Side-chain changes in a minibinder against L-rhamnose mutarotase

The starting design was an 83-residue minibinder that laid its second and third helices against a largely helical face of L-rhamnose mutarotase from Rhizobiaceae. All structures and outcomes here were computed, not measured.

Target sequence: MGSTKAFLLRIRQGKIAEYKRRHAQIWPEMVEALEQLGYRHYDIFVHEDSGCVFGHVLIDSTVTGQADHPTILRWRAYMADVLEMDGDLPVQEALEKVFALSHHV

Starting binder: NNNEKLSKEEYEEVKIKLRKLAKKIVEEYGDLKLSKIYLIASKIGKEVLEDDFGVENPDDFNELPRAVFEYVDEFLAEREANQ

Co-folded model of the target and the binder:
Amino acid sequence: MGSTKAFLLRIRQGKIAEYKRRHAQIWPEMVEALEQLGYRHYDIFVHEDSGCVFGHVLIDSTVTGQADHPTILRWRAYMADVLEMDGDLPVQEALEKVFALSHHV
Amino acid sequence: NNNEKLSKEEYEEVKIKLRKLAKKIVEEYGDLKLSKIYLIASKIGKEVLEDDFGVENPDDFNELPRAVFEYVDEFLAEREANQ
Repeated sequence: MGSTKAFLLRIRQGKIAEYKRRHAQIWPEMVEALEQLGYRHYDIFVHEDSGCVFGHVLIDSTVTGQADHPTILRWRAYMADVLEMDGDLPVQEALEKVFALSHHV
Repeated sequence: NNNEKLSKEEYEEVKIKLRKLAKKIVEEYGDLKLSKIYLIASKIGKEVLEDDFGVENPDDFNELPRAVFEYVDEFLAEREANQ
């Protein structure tokens, strides 16, 4: 079993519909890259009133070498006109886990 | 030319232009870190679709924005192999 993490991104003003459209048409190679990097579960939630995006992911901790995968970098570059950016990468804030309930499935 | 899809001929012309663009990007910016190279490629590739081919919503052509990244990767690999 891996560990769960959550993060926050911010959509640029007026870009929520485009953000959703691009994720509805996610590149097949992005799905492959995420699987190779150990992502076993990946949900993205949009709060439309604020433009905030919340990611909640389960990552297999036995998978190493998760630095700068080229496909992820291309996706981030592609999304730069819909997400708030800090230089060449989207602003991304780690969220603190304050409660966890896990059951064996 | 408004927000209709490109003809087959126009589509191939776009690919040729994006490939030439990718070569210039790698020649000019190939020493930058990869995230910056991709950011430059993404912005300029969309500008080509809008400015040169009149595409109103270039993001509706998911394959074309991806193509510029593939061409950049090809030229970066060639650059490294020729060192």

From binder helix 2, L34 and Y38 rested on target P70 and L73, while S35, K36, L39 and the loop residue K33 gathered around target D88. Binder S42 met target A77, and binder K46 paired with target D81. From helix 3, F69 sat among target W27, R74, A77 and Y78, flanked by salt bridges from binder R66 to target E29 and binder D73 to target R74. Each mutant was built on the best design so far, the incumbent.

In this binder, S to W at position 35 with D to E at position 59 was predicted to reduce binding sharply. The tryptophan reached target L89 but lacked serine's hydrogen bond to target D88, whose salt bridge shifted from binder K33 to K36. Its bulk may have disturbed that corner, while binder E59 still left a negative charge near target E18.

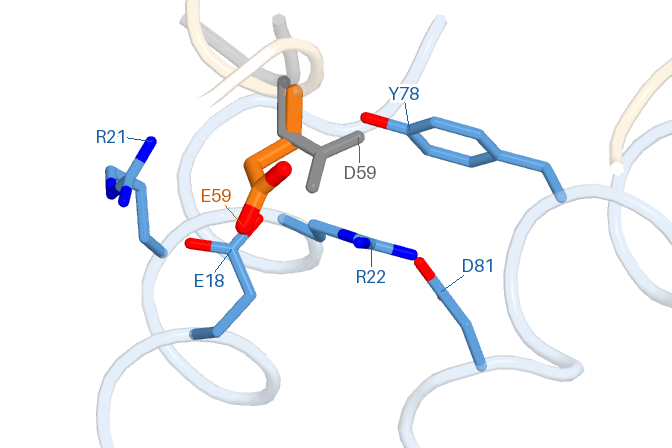
D to E at position 59 near target E18, R21 and R22, with the old side chain gray, the new one orange and target residues blue. Dashes in these pictures mark polar contacts in a single prediction; only those that persist from model to model count as bonds in the text.

The mutant carrying Y to F at position 38 and F to V at position 69 was predicted to engage the target far less strongly than the incumbent. It could not be placed reliably. Both original rings had touched target R74, and valine was probably too small to span the surface that binder F69 covered.

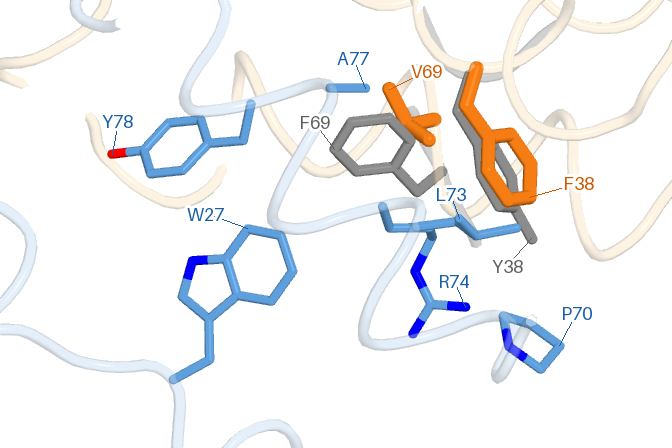
Y to F at position 38 and F to V at position 69, with target W27, L73, R74 and Y78.

With R to P at position 66 and F to I at position 69 in place, modelled binding was much weaker, and no dependable pose emerged. Proline cannot reproduce arginine's salt bridge to target E29 and may have distorted helix 3, while isoleucine offered no flat ring to the target's aromatics.

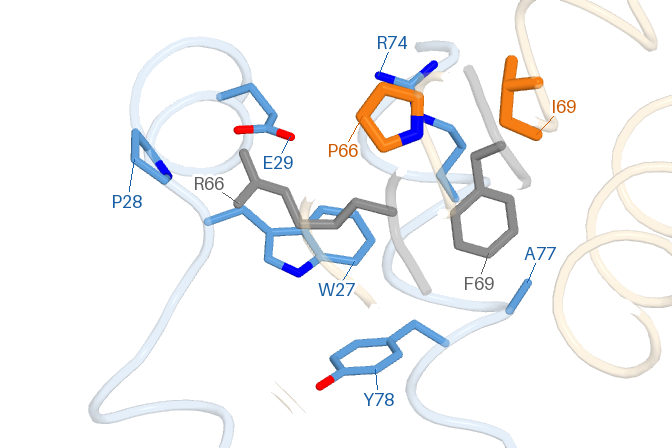
R to P at position 66 and F to I at position 69, with target W27, E29, R74 and Y78.

As a variant of the incumbent, L to I at position 34 with D to E at position 73 was a far weaker predicted binder. Binder E73 kept the bridge to target R74, but I34 only grazed target L73, and both it and binder Y38 left target P70. Branching nearer the backbone may suit this hydrophobic patch poorly.

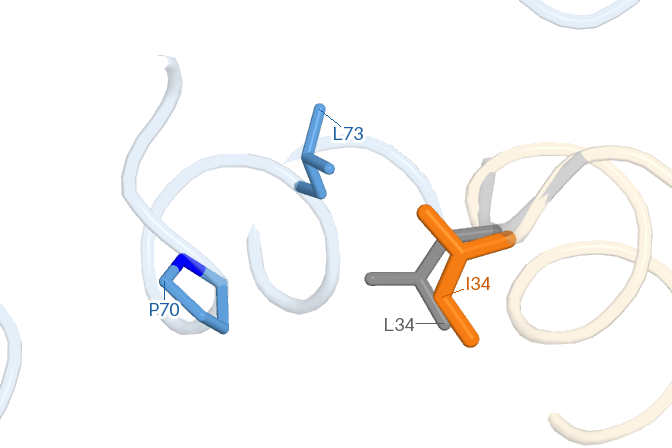
L to I at position 34, beside target P70 and L73.

Substituting E to T at position 70 and D to P at position 73 greatly reduced predicted binding and left the pose uncertain. Both acids near target R74 were gone, including its salt-bridge partner, and proline probably strained the helix as well.

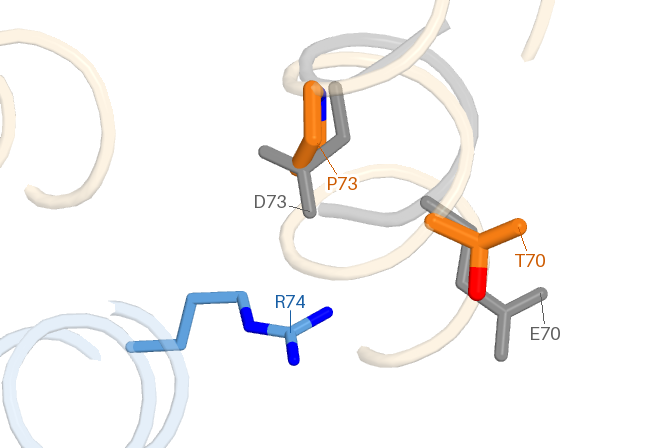
E to T at position 70 and D to P at position 73 near target R74, laid onto the earlier design's pose.

The mutant with K to E at position 33 and N to Q at position 62 was expected to engage the target less strongly than the incumbent. A salt bridge to target D88 became a presumably repulsive meeting of two acids. Binder Q62 still bonded to the backbone of target Q25 but lost the hydrogen bond to W27, and binder L34 and Y38 slipped off target P70.

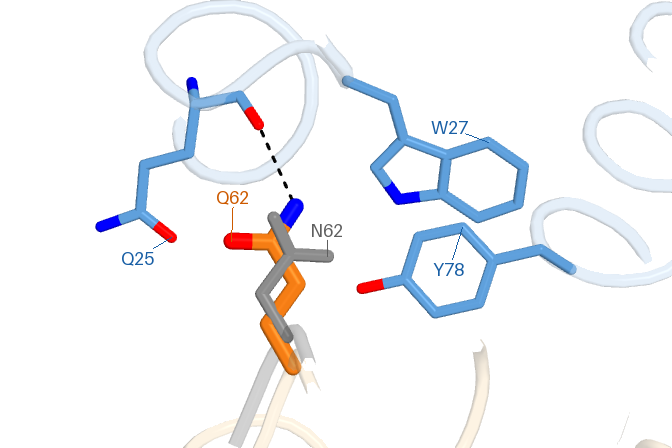
N to Q at position 62, with target Q25, W27 and Y78.

With R to F at position 66 and D to E at position 73, computed binding was far weaker. The mutant's contacts could not be trusted, but phenylalanine has no charge to offer target E29, which the arginine had reached while lying against target W27.

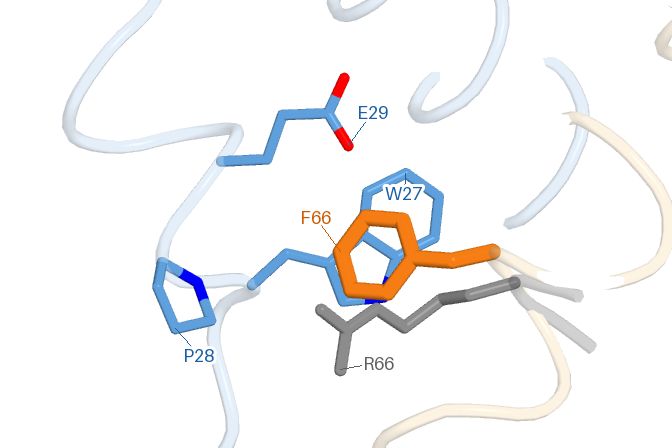
R to F at position 66, with target W27, P28 and E29.

Y to F at position 38 with K to H at position 46 made a much poorer predicted binder, again without a reliable placement. Histidine, shorter and mostly neutral, was unlikely to preserve lysine's bridge to target D81. The cost of removing the tyrosine hydroxyl could not be separated out.

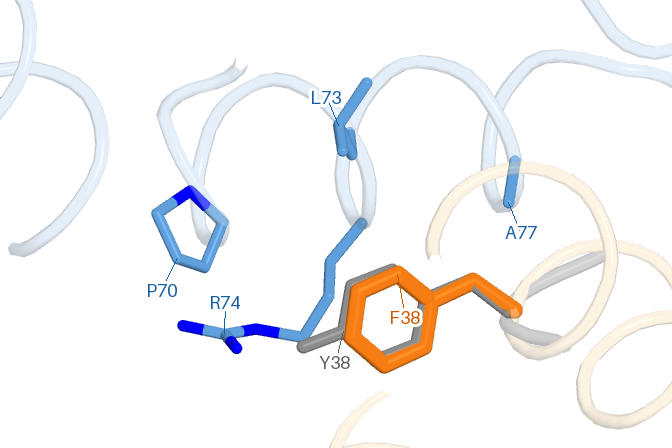
Y to F at position 38, with target P70, L73 and R74.

In this binder, S to A at position 42 with E to D at position 70 boosted predicted binding, and the mutant became the incumbent. Alanine gave up a hydrogen bond to the backbone of target A77 but stayed against that residue, a plausible fit for a small, helix-favoring side chain. Where glutamate had only brushed target R74, the shorter aspartate formed a salt bridge alongside binder D73. Either change could have supplied the gain.

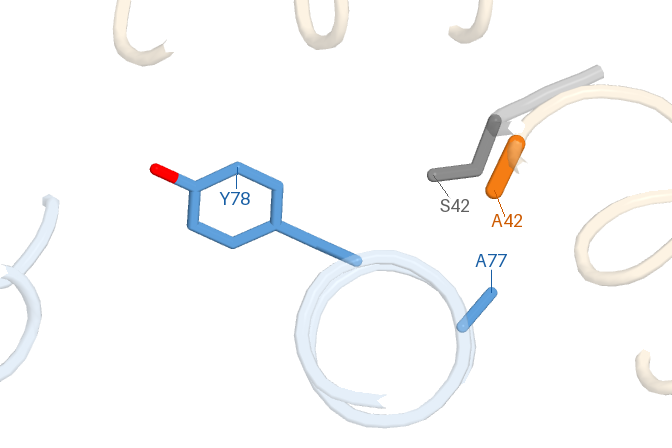
S to A at position 42, beside target A77 and Y78.

The mutant with D to E at both positions 70 and 73 was predicted to engage the target far less strongly than this new incumbent. Binder E70 made no lasting contact, although E73 still bridged to target R74 and binder Y38 gained a hydrogen bond to it. With the charges unchanged, side-chain length seemed to matter around this arginine.

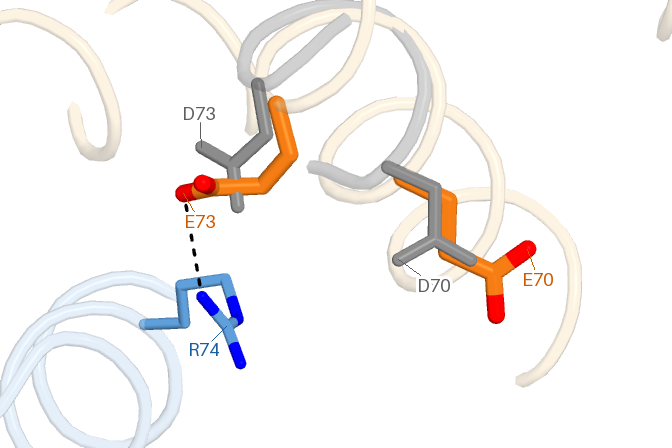
D to E at positions 70 and 73, beside target R74.

With L to P at position 39 and D to E at position 73 in place, modelled binding was much weaker. The proline touched target A77 and D88, and the bridge from position 73 survived. However, binder L34 left target L73 and binder S35 lost its hydrogen bond to target D88, suggesting that proline had unsettled helix 2.

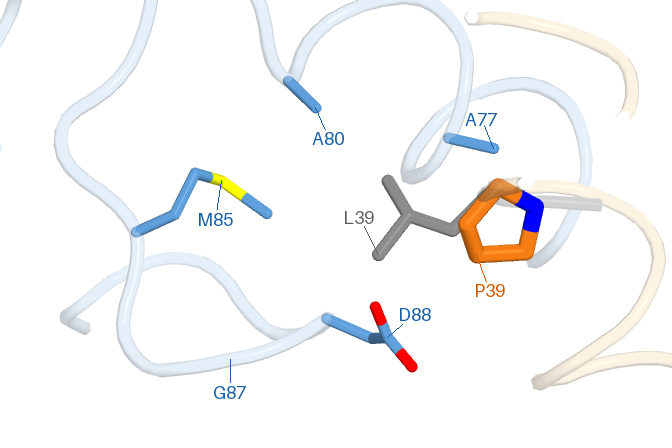
L to P at position 39, with target A77, A80 and D88.

As a variant of the incumbent, A to I at position 42 with D to I at position 70 was a far weaker predicted binder. Position 70 lost its bridge to target R74. Binder I42 reached target Y78 but may have crowded its neighbors, since binder P65 left that tyrosine and binder F69 left target A77.

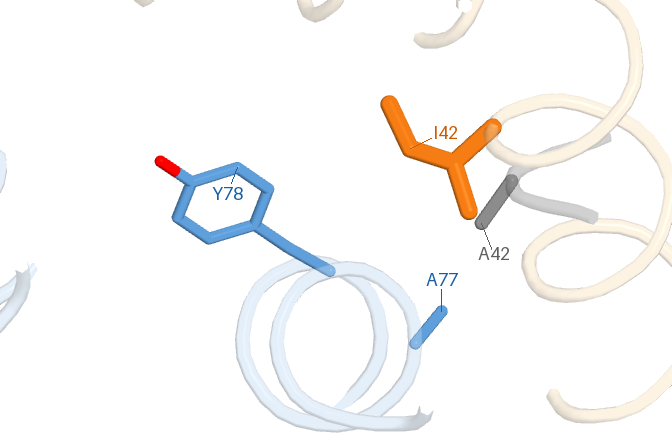
A to I at position 42, beside target A77 and Y78.

Substituting F to Y at position 61 and P to M at position 65 improved predicted binding, and both were carried forward. Binder Y61 now lay against target Y78, where phenylalanine had made no consistent contact, and methionine kept proline's contact with the same ring. Binder D59 and N62 also gained hydrogen bonds to target Q25. Together the substitutions may have seated the start of helix 3 more snugly.

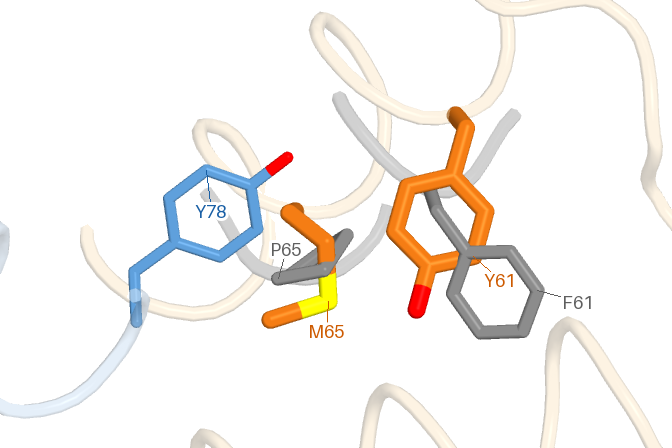
F to Y at position 61 and P to M at position 65, beside target Y78.

The mutant carrying A to E at position 42 and M to L at position 65 was expected to engage the target far less strongly. Leucine still touched target Y78, as did the new glutamate, but the latter brought a negative charge close to target D81. Repulsion there was a likely contributor, and binder D59 also lost its hydrogen bond to target Q25.

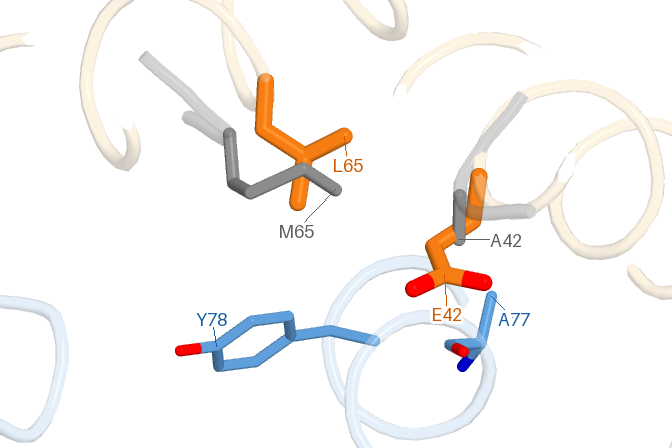
A to E at position 42 and M to L at position 65, with target A77 and Y78.

With S to A at position 35 and N to S at position 62, computed binding was stronger, and this mutant took over as incumbent. Alanine stayed on target L73 without serine's hydrogen bond to target D88, which gained a salt bridge from binder K36. Binder S62 kept the hydrogen bond to target W27 while dropping the one to the Q25 backbone. The new charge pair may have outweighed those losses.

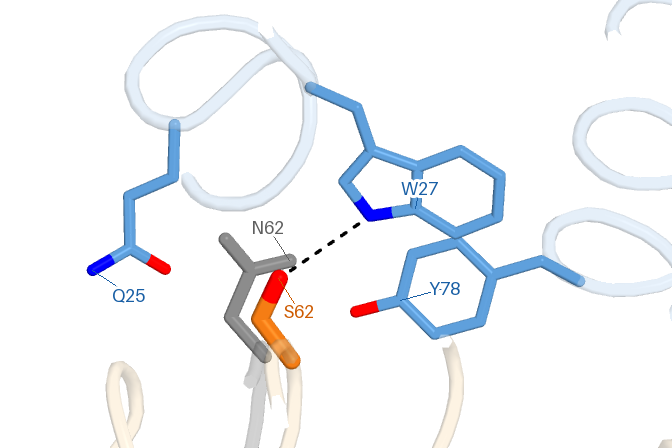
N to S at position 62, with target Q25, W27 and Y78.

S to G at position 62 with F to Y at position 69 gave a far weaker predicted binder. Glycine lost the hydrogen bond to target W27 and may have loosened the helix. The new tyrosine bonded to the backbone of target Y78 but left target A77, and binder Y61 came away from target Y78.

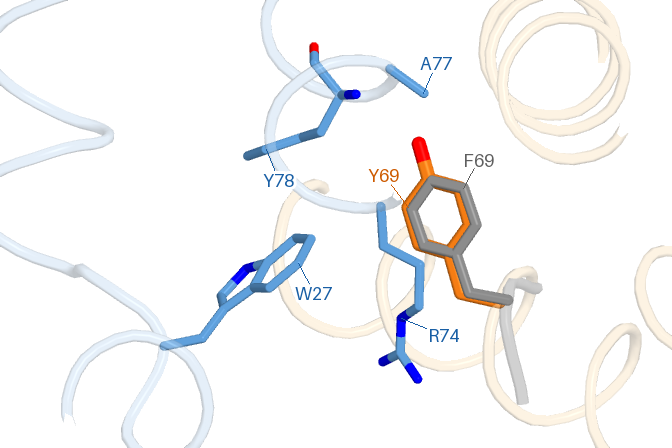
F to Y at position 69, among target W27, R74, A77 and Y78.

In this binder, L to V at position 39 with R to L at position 66 sharply reduced modelled binding. Valine retained the contacts with target A77 and D88. Binder L66 still lay on target W27 but could not pair with E29, making the lost charge a likely cause, though binder Y61 also left target Y78.

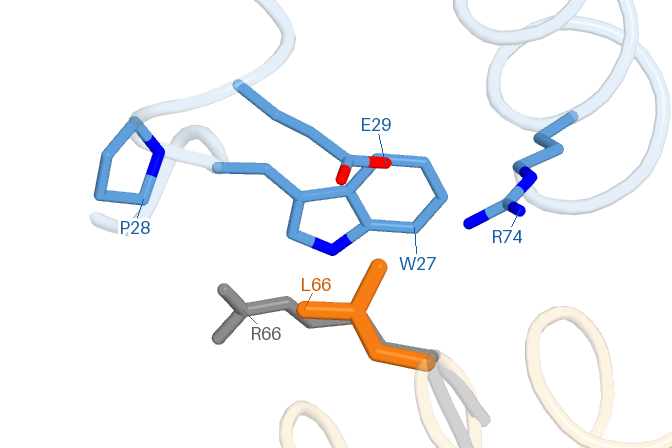
R to L at position 66, with target W27, P28 and E29.

The mutant with F to W at position 69 and D to N at position 73 was predicted to engage the target less strongly than the incumbent. The larger ring kept target W27, R74 and Y78 but missed A77, and binder M65 left target Y78. Neutral asparagine hardly reached target R74, so both fit and charge probably suffered.

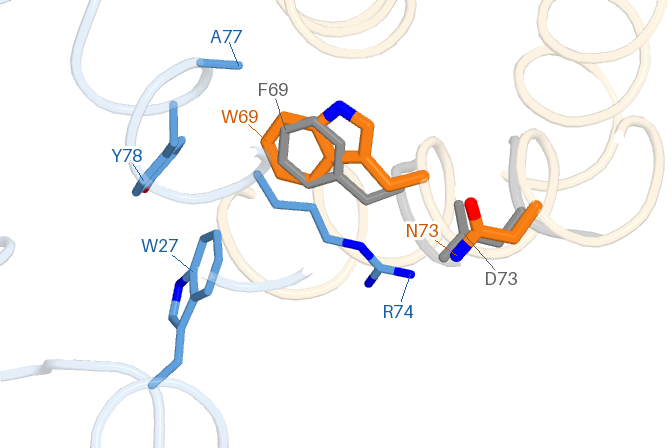
F to W at position 69 and D to N at position 73, with target W27, R74, A77 and Y78.

With F to M at position 69 and D to Q at position 73 in place, predicted binding was far weaker. Methionine lost both target aromatics, W27 and Y78, and glutamine offered target R74 a hydrogen bond instead of a salt bridge. New polar contacts with target R21 apparently could not compensate.

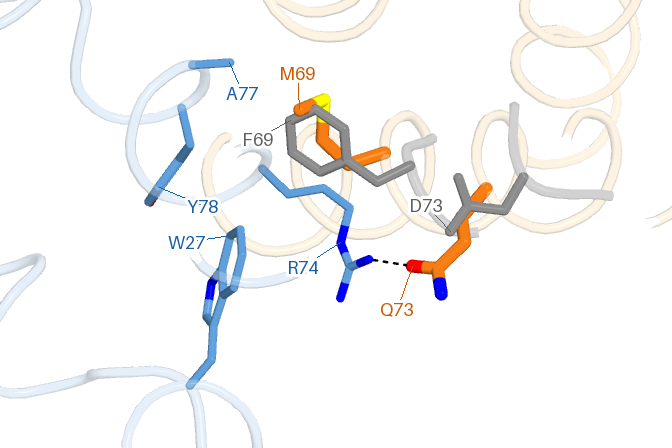
F to M at position 69 and D to Q at position 73, with target W27, R74, A77 and Y78.

The best design overall therefore carried A35, A42, Y61, S62, M65 and D70. It was predicted to bind far better than the start, with a confidently modelled interface.

Final binder: NNNEKLSKEEYEEVKIKLRKLAKKIVEEYGDLKLAKIYLIAAKIGKEVLEDDFGVENPDDYSELMRAVFDYVDEFLAEREANQ

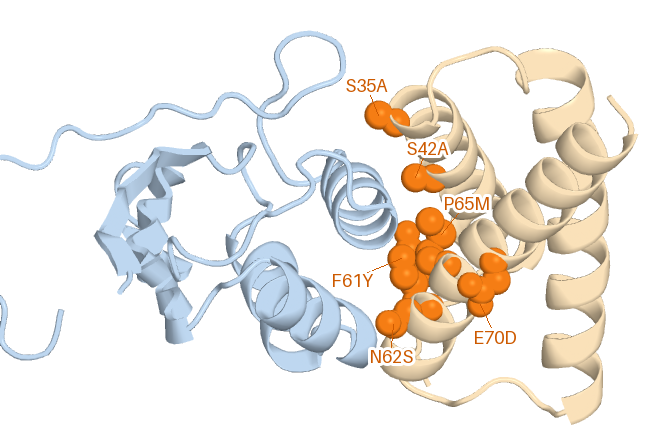
The final complex, with the target pale blue, the binder pale orange and side chains that differ from the start as orange spheres.

Because substitutions came in pairs, the preferences of single positions remain inferences. On binder helix 3, the predictions favor phenylalanine at 69 among target W27, R74, A77 and Y78, aspartates at 70 and 73 for target R74, and arginine at 66 for target W27 and E29. They also favor tyrosine at 61 with methionine at 65 against target Y78, and a small hydrogen-bonding residue at 62 for target W27. On helix 2, they favor L34 and Y38 over target P70 and L73, alanines at 35 and 42, leucine at 39, and lysines at 36 and 46 facing target D88 and D81. They argue against new prolines in these helices, bulk at 35 or 42, acids facing target D81 or D88, a neutral residue at 66, longer or uncharged replacements for the aspartates, and trading away the phenylalanine at 69.